Antibody side chains against a glutathione S-transferase family protein

The target, a glutathione S-transferase family protein from Alphaproteobacteria: MAADIRLIAVPTSPFAARVKIQAYEKGLDLEITDPPGGFGSEQLYALNPFGKIPILMIGDQALVESSAIQEYLEDIHPTPSLRGRDALETARIRAFIRAVDLYLFPLLFTLRGMGASADASARAAVIKDLKQVVARLAELCGDKGYVCGEQLSLADCALAPAYFYTKLFLTAQGAQNPFADHKVFCDWWEKAGGEKSVMRGFDELREAVARKA

The starting antibody Fv: VH: DVQLQESGPSLVKPSQTLSLTCSVTGDTSKANALSWIRKFPGNRLEYMGFVLTNSDKFYNPSLKSRISITRDTSKNQYYLDLNSVTTEDTATYYCANYMQVYWGQGTLVTVSA VL: DIVLTQSPATLSVTPGNSVSLSCRASQSSKIVIHWYQQKSHESPRLLIKYDDILQSGIPSRFSGSGSGTDFTLSINSVETEDFGMYFCQQRGLDPFTFGGGTKLEIK

Structure prediction before any mutation:
Amino acid sequence: MAADIRLIAVPTSPFAARVKIQAYEKGLDLEITDPPGGFGSEQLYALNPFGKIPILMIGDQALVESSAIQEYLEDIHPTPSLRGRDALETARIRAFIRAVDLYLFPLLFTLRGMGASADASARAAVIKDLKQVVARLAELCGDKGYVCGEQLSLADCALAPAYFYTKLFLTAQGAQNPFADHKVFCDWWEKAGGEKSVMRGFDELREAVARKA
Amino acid sequence: DVQLQESGPSLVKPSQTLSLTCSVTGDTSKANALSWIRKFPGNRLEYMGFVLTNSDKFYNPSLKSRISITRDTSKNQYYLDLNSVTTEDTATYYCANYMQVYWGQGTLVTVSA
Amino acid sequence: DIVLTQSPATLSVTPGNSVSLSCRASQSSKIVIHWYQQKSHESPRLLIKYDDILQSGIPSRFSGSGSGTDFTLSINSVETEDFGMYFCQQRGLDPFTFGGGTKLEIK
């Protein structure tokens, strides 16, 4: 166990969830604590000038950005590795994570922010764009039941919470789960989605969204 | 520091509806997603279903035409209704949080003419 | 439904000895096992979650292991308070299902 690290997070955070799934796969007992002072507080901004979580505390040092936190955890706890078997596979893992963060999550956050009173045409346009992004992610996803290669990686850790919230938000709107339209994601659901660490992550997100209601 | 307590009738006649209440006290935030589990004579456990807050629910397919699990947020109470009971529904009924860390004490319900 | 087969049905042990309780799943995909203890006139108590993670407050003499279809609850140096029923549960696929139980009793 690395000395004196803890993750500032809330149970519903998809970006915290990817770090938690990584920690579970590595057998790390990562301490989780609430954002000090809550969202928008001076205490939280003192740790991250953007006021976002998760934040990895290393003693008194704060490390921000979930992907950077994940890379740090790979460096200090290299076994089992959630990186690729070589440089190119590792680069593809990172590229997939970037695609999820740049193209999928902004649409999910837009959809979440619209609420029931939003214009139906605007909501339908966001859902259409979400489905298209999922289709493009399918072109990047490997065909062996994992995003890249034949074993769990940081890309699967990133996909799991994105998959969870995409399904949750679209089915709440009466739309089908768009991942289910793509064989590679059906295979992913059965294989990477069957990994103990990922199943625990899904279970915790499922309970967390119930608590928020 | 959360407590769950089942309440309701101990005897129900065949064809009637079995209705139970789970009351949550203490740190109610630990039981927002609540499950019903029953233990038959002979030590067989069956997961009946759960309710997340509001409208997200799961019912065991073996029961889904007969079961309803609901919640009253103002009372911190969860309800189980099981319709058209038979003697095969005789069991000890437990409520538990979704993660099954916190359990009620259980209530025996006998279905008998 | 996923069938969990627990064996043996009854296990007699002298306190101080170690035991292993078996839970076999009817398939290897999407299976995680939780283990529960139930003593007479008590509610079930969660011991192990997600195959091998010890629940807070449970003595370290309990451990879980296994993968695929074969899962084990181990109790090192059984104490008199450990006698009772033990159930495995799978939580990977709906509906969650329980094994038939193993009764741990004094020899």

H: and L: mark the antibody's heavy and light chains, each numbered sequentially; unprefixed residues belong to the target. All structures and binding outcomes here were computed, not measured.

The site was largely helical and rich in charge, with Lys196, Arg200, Asp203 and Arg206 along one stretch. Initially, H:Tyr98 hydrogen-bonded to Asp203 and Arg206, L:Tyr50 hydrogen-bonded to Asp203, and salt bridges joined L:Arg91 to Asp203 and L:Asp52 to Lys196. The starting antibody served as the first lead.

1. With H:Met99→His and L:Arg91→Asn, predicted binding was much weaker. In CDR-H3, histidine added a hydrogen bond to Asp203 but gave up methionine's packing against Glu204. In CDR-L3, neutral asparagine could not replace arginine's salt bridge to Asp203, and H:Tyr98 also lost hold of that aspartate. One new hydrogen bond was probably poor compensation.

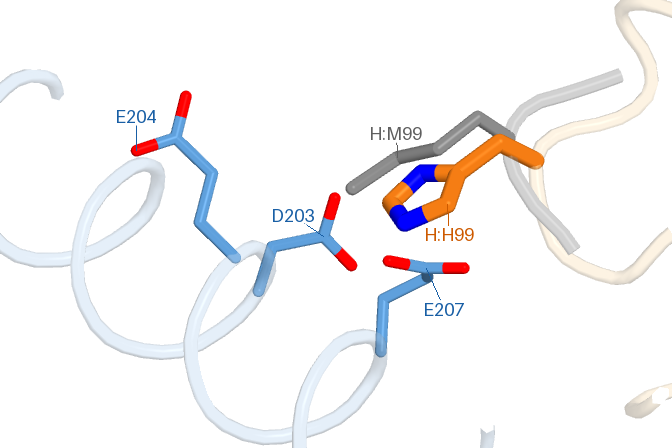
H:Met99→His beside Asp203, Glu204 and Glu207, with the old side chain gray, the new one orange and target residues blue. Throughout, dashed lines are the polar contacts of just the one model drawn; the description keeps to bonds found in a majority of the models.

2. The design with H:Ser29→Ile and H:Asp56→Glu was predicted to bind more tightly. In CDR-H1, serine had only grazed Arg211, whereas isoleucine packed against it. In CDR-H2, the longer glutamate reached Leu168, where aspartate had made no steady contact. The extra reach plausibly outweighed lost packing between H:Phe50 and Arg206. This became the current lead.

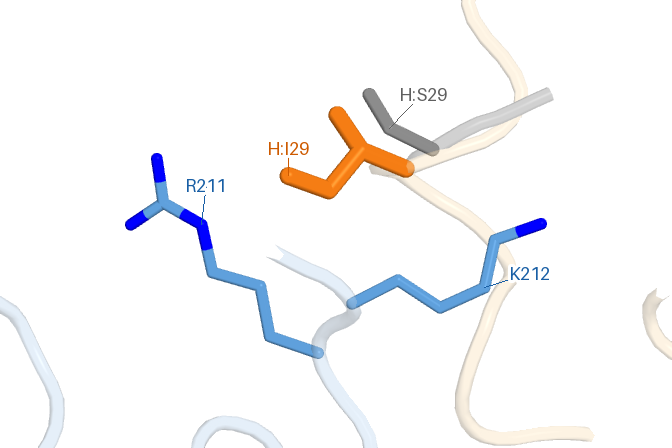
H:Ser29→Ile near Arg211 and Lys212.

3. H:Phe50→Asp and H:Thr53→Met, both in CDR-H2, gave a far poorer predicted binder. Phenylalanine had lightly touched Arg206, and threonine Val209 and Ala210. No reliable complex emerged, and such faint contacts do not explain why; replacing an aromatic ring with a charge may have disturbed the antibody itself.

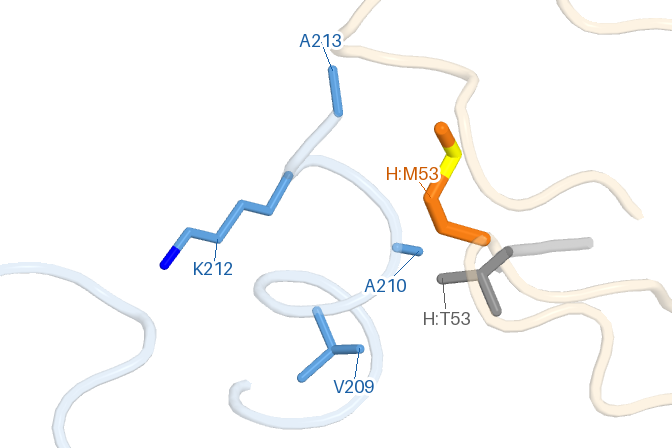
H:Thr53→Met near Val209, Ala210 and Ala213.

4. Combining H:Ile29→Lys, H:Glu56→Ser and L:Lys30→Trp made predicted binding much weaker. The heavy-chain changes replaced the residues packing on Arg211 and Leu168. In CDR-L1, lysine had hydrogen-bonded to the Trp189 backbone and lain against Glu190 and Gly194, where a rigid indole might fit badly. The antibody could not be placed confidently, leaving its new contacts unknown.

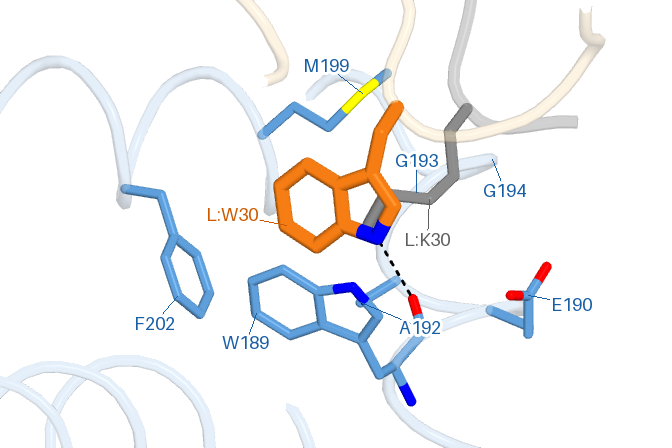
L:Lys30→Trp near Trp189, Glu190 and Gly194.

5. The design carrying H:Leu52→Val, H:Asn54→Asp and H:Ser55→Val was expected to be a stronger binder. H:Val52 kept leucine's contact with Arg206 and added Ala210, while positions 54 and 55 still had no steady partner. H:Phe50 regained Arg206 and H:Glu56 formed a salt bridge to it, although H:Met99 slipped off Glu204 and Glu207. CDR-H2 seemed to sit better around the arginine, and this design became the current lead.

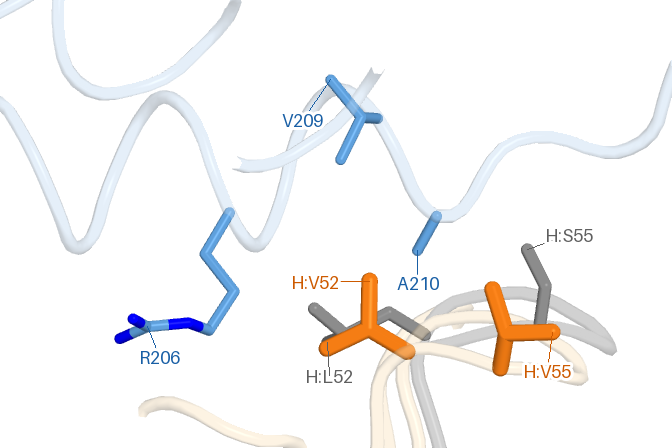
H:Leu52→Val and H:Ser55→Val, shown with Arg206, Val209 and Ala210.

6. After H:Tyr98→Trp and L:Tyr50→Leu, the antibody was predicted to bind far more weakly. Both tyrosines had hydrogen-bonded to Asp203, with the heavy-chain one also holding Arg206 and the CDR-L2 one resting on Arg200. No dependable pose was found. Tryptophan's bulk, leucine's lack of a ring and hydroxyl, or both could have been responsible.

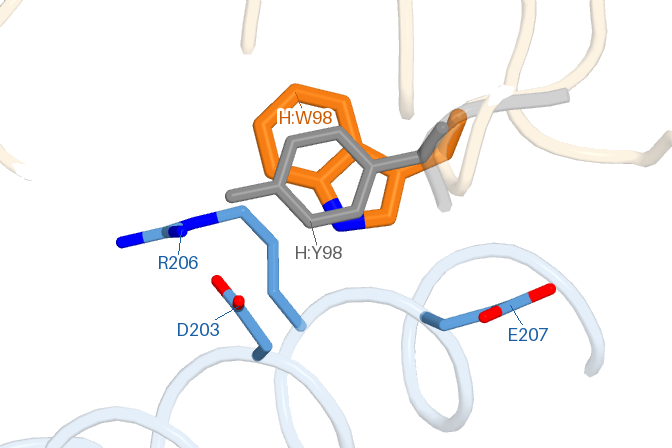
H:Tyr98→Trp beside Asp203, Arg206 and Glu207.

7. H:Val52→Met with L:Tyr50→Arg produced a much poorer predicted binder. The docking was too uncertain to read new contacts. Methionine may have crowded valine's place against Arg206 and Ala210, while arginine put a positive charge where tyrosine had packed on the positive Arg200.

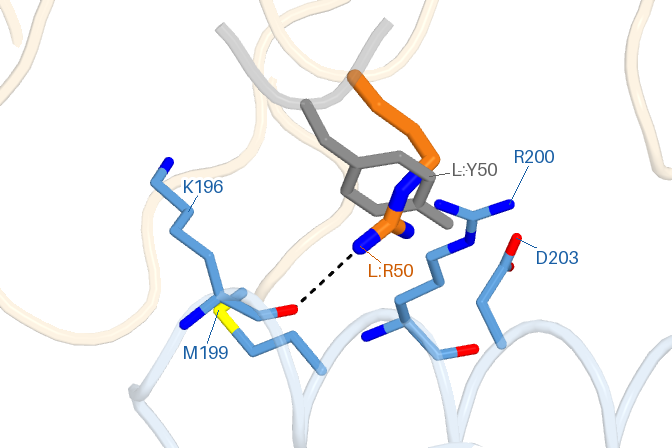
L:Tyr50→Arg among Lys196, Arg200 and Asp203.

8. Together, H:Asn32→Leu, H:Tyr98→Phe and L:Ile53→Met left predicted binding about the same. Phenylalanine lost both of tyrosine's hydrogen bonds but packed on Asp203, Arg206 and Glu207. H:Leu32 only brushed Ala210, against which asparagine had packed, whereas L:Met53 made firmer contact with Arg200. The hydroxyl at H:98 therefore looked dispensable, though added packing may have masked a cost. The current lead stayed.

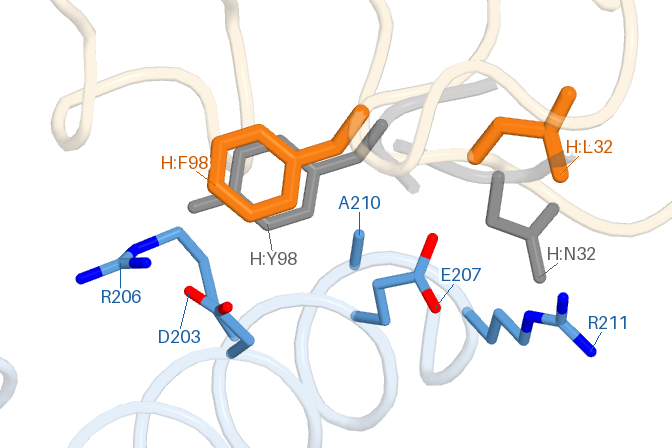
H:Tyr98→Phe and H:Asn32→Leu with Asp203, Arg206, Glu207 and Ala210.

9. Predicted binding was far weaker with H:Ala33→Leu and L:Tyr50→Arg. In CDR-H1, leucine packed on Arg206, Glu207 and Ala210, where alanine had hardly reached, but H:Asn32 lost Ala210 and H:Asn97 lost a hydrogen bond to Glu207. L:Arg50 formed a salt bridge with Asp203 yet sat close to Arg200. Repulsion or crowding may have outweighed the new contacts.

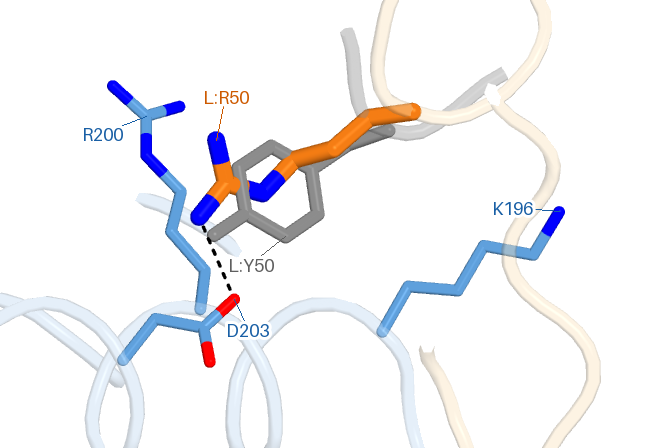
L:Tyr50→Arg with Lys196, Arg200 and Asp203.

10. The design with L:Tyr50→Thr, L:Ile53→Thr and L:Gly92→Ala was expected to be a much weaker binder. Isoleucine and glycine had only skimmed Arg200 and Met199, respectively. Threonine retains a hydroxyl but is probably too short to span Arg200 and Asp203 as tyrosine did. Without a credible pose, that explanation remained tentative.

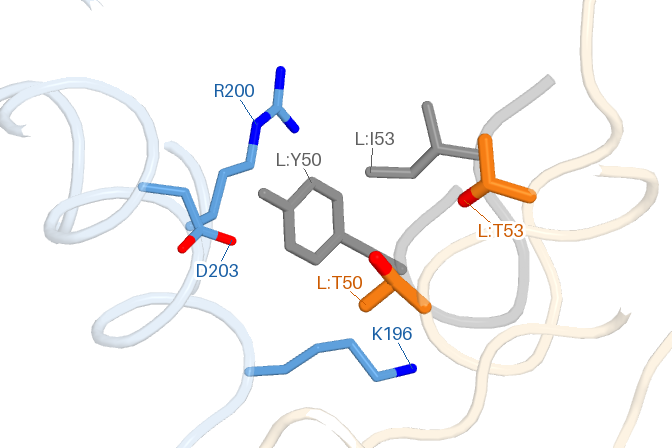
L:Tyr50→Thr and L:Ile53→Thr near Lys196, Arg200 and Asp203.

11. H:Phe50→Tyr, H:Tyr98→Ala and L:Lys30→Asn yielded a far poorer predicted binder. H:Tyr50 preserved packing on Arg206, but H:Ala98 lost both Asp203 and Arg206 and scarcely reached Glu207. L:Asn30 kept only Gly194, dropping Glu190 and the Trp189 backbone bond. L:Arg91 bridged to Asp203 but also approached the like-charged Arg206. Shortening two contacting side chains likely left the interface underfilled.

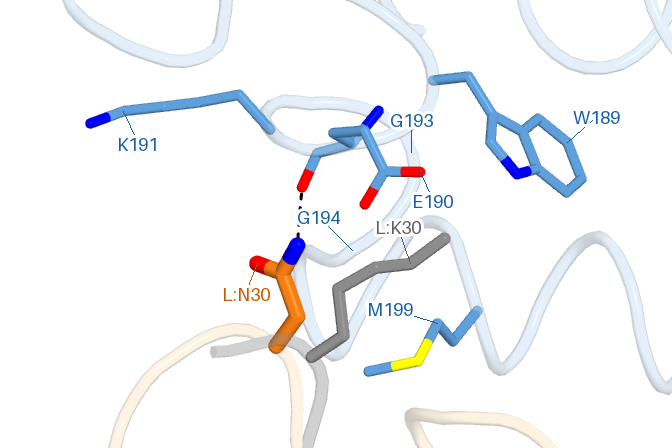
L:Lys30→Asn near Trp189, Glu190 and Gly194.

12. With L:Tyr50→Phe and L:Asp52→Asn, the design was predicted to bind more weakly. Phenylalanine packed on Arg200 and Asp203 but could not hydrogen-bond, and neutral asparagine lost the salt bridge to Lys196. Either polar loss could account for the decline. It was milder than with other replacements of L:Tyr50, perhaps because the ring survived.

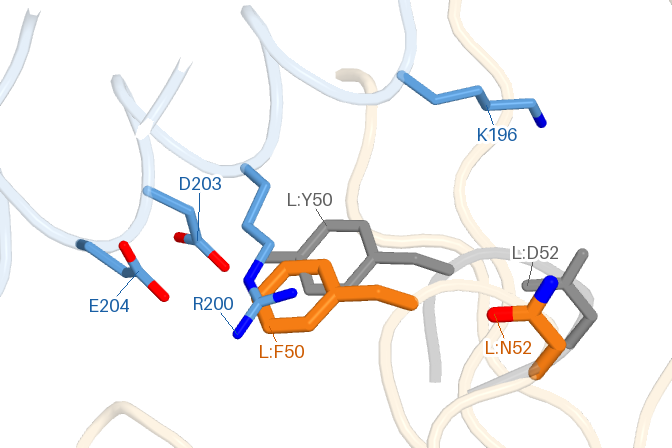
L:Tyr50→Phe and L:Asp52→Asn with Lys196, Arg200 and Asp203.

13. H:Asn32→Lys and L:Pro95→His gave a better predicted binder. Lysine kept the Ala210 contact and extended to Arg211, while position 95 in CDR-L3 had no steady contact before or after. The antibody shifted: H:Ile29 packed on Arg211 and H:Val55 on Thr171 and Ala172, as L:Lys30 left Glu190 and Gly194. Broader heavy-chain packing may explain the gain, though either change could have caused the shift. This became the current lead.

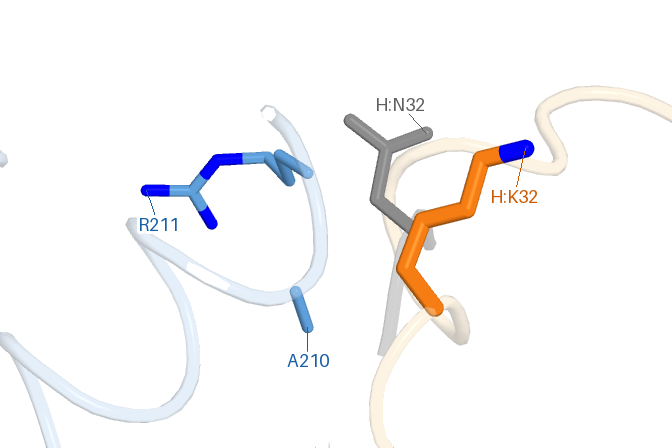
H:Asn32→Lys beside Ala210 and Arg211.

14. Predicted binding was essentially unchanged by H:Tyr98→Leu, L:Gly92→Ser and L:Leu93→Met. H:Leu98 lost Asp203 and both hydrogen bonds but still packed on Arg206. L:Ser92, like glycine, only grazed Met199. L:Met93 reproduced leucine's packing on Trp189, Gly193, Met199 and Phe202 and its backbone hydrogen bond to Arg206, suggesting that either greasy side chain suited this patch. The current lead was retained.

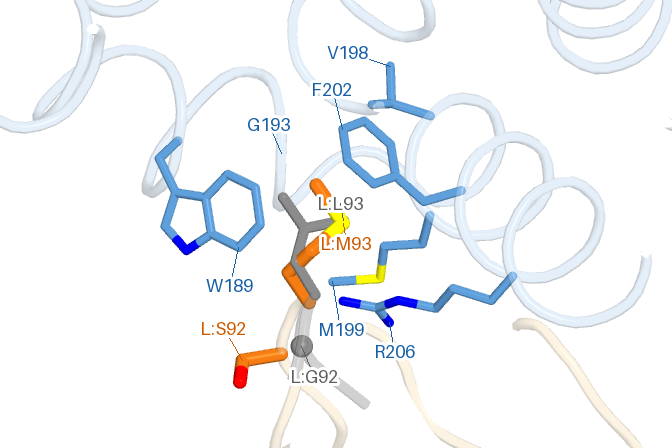
L:Leu93→Met and L:Gly92→Ser near Trp189, Met199, Phe202 and Arg206.

The best overall was design 13, which carried forward the changes from designs 2 and 5. It had a confidently modelled interface and was predicted to bind far more tightly than the starting antibody.

Its sequence: VH: DVQLQESGPSLVKPSQTLSLTCSVTGDTIKAKALSWIRKFPGNRLEYMGFVVTDVEKFYNPSLKSRISITRDTSKNQYYLDLNSVTTEDTATYYCANYMQVYWGQGTLVTVSA VL: DIVLTQSPATLSVTPGNSVSLSCRASQSSKIVIHWYQQKSHESPRLLIKYDDILQSGIPSRFSGSGSGTDFTLSINSVETEDFGMYFCQQRGLDHFTFGGGTKLEIK

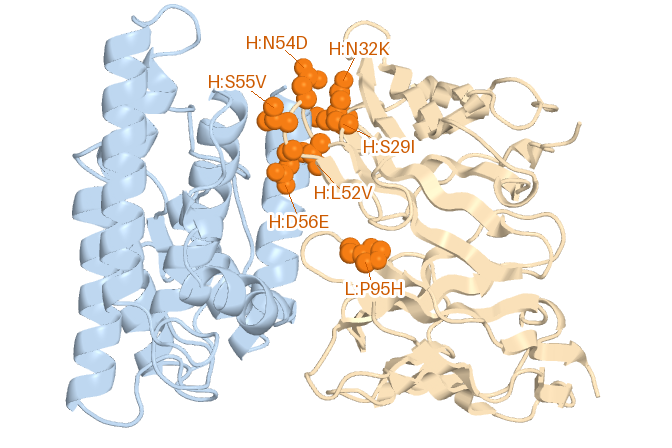
The final complex, with the target pale blue, the antibody pale orange and side chains that differ from the start as orange spheres.

Because changes always came in groups, preferences at single positions are inferences. The predictions favored a core around Asp203 and Arg206: tyrosine at L:50 spanning Arg200 and Asp203, arginine at L:91 pairing with Asp203, and a medium-to-large hydrophobic side chain at H:98 (tyrosine, phenylalanine or leucine) against Arg206. They also favored acids facing the target's bases, with L:Asp51 and L:Asp52 at Lys196 and H:Glu56 at Lys167 and Arg206.

Around that core, they favored leucine or methionine at L:93 on the Trp189, Met199 and Phe202 patch, and lysine at L:30, which ended up paired with Glu195. Heavy-chain packing came from H:Ile29 and H:Lys32 at Arg211, H:Phe50 and H:Val52 at Arg206, and H:Val55 at Thr171 and Ala172. The predictions argued against replacing L:Tyr50, especially with a positive charge beside Arg200, against alanine or tryptophan at H:98, and against neutralizing the partners of Asp203 and Lys196.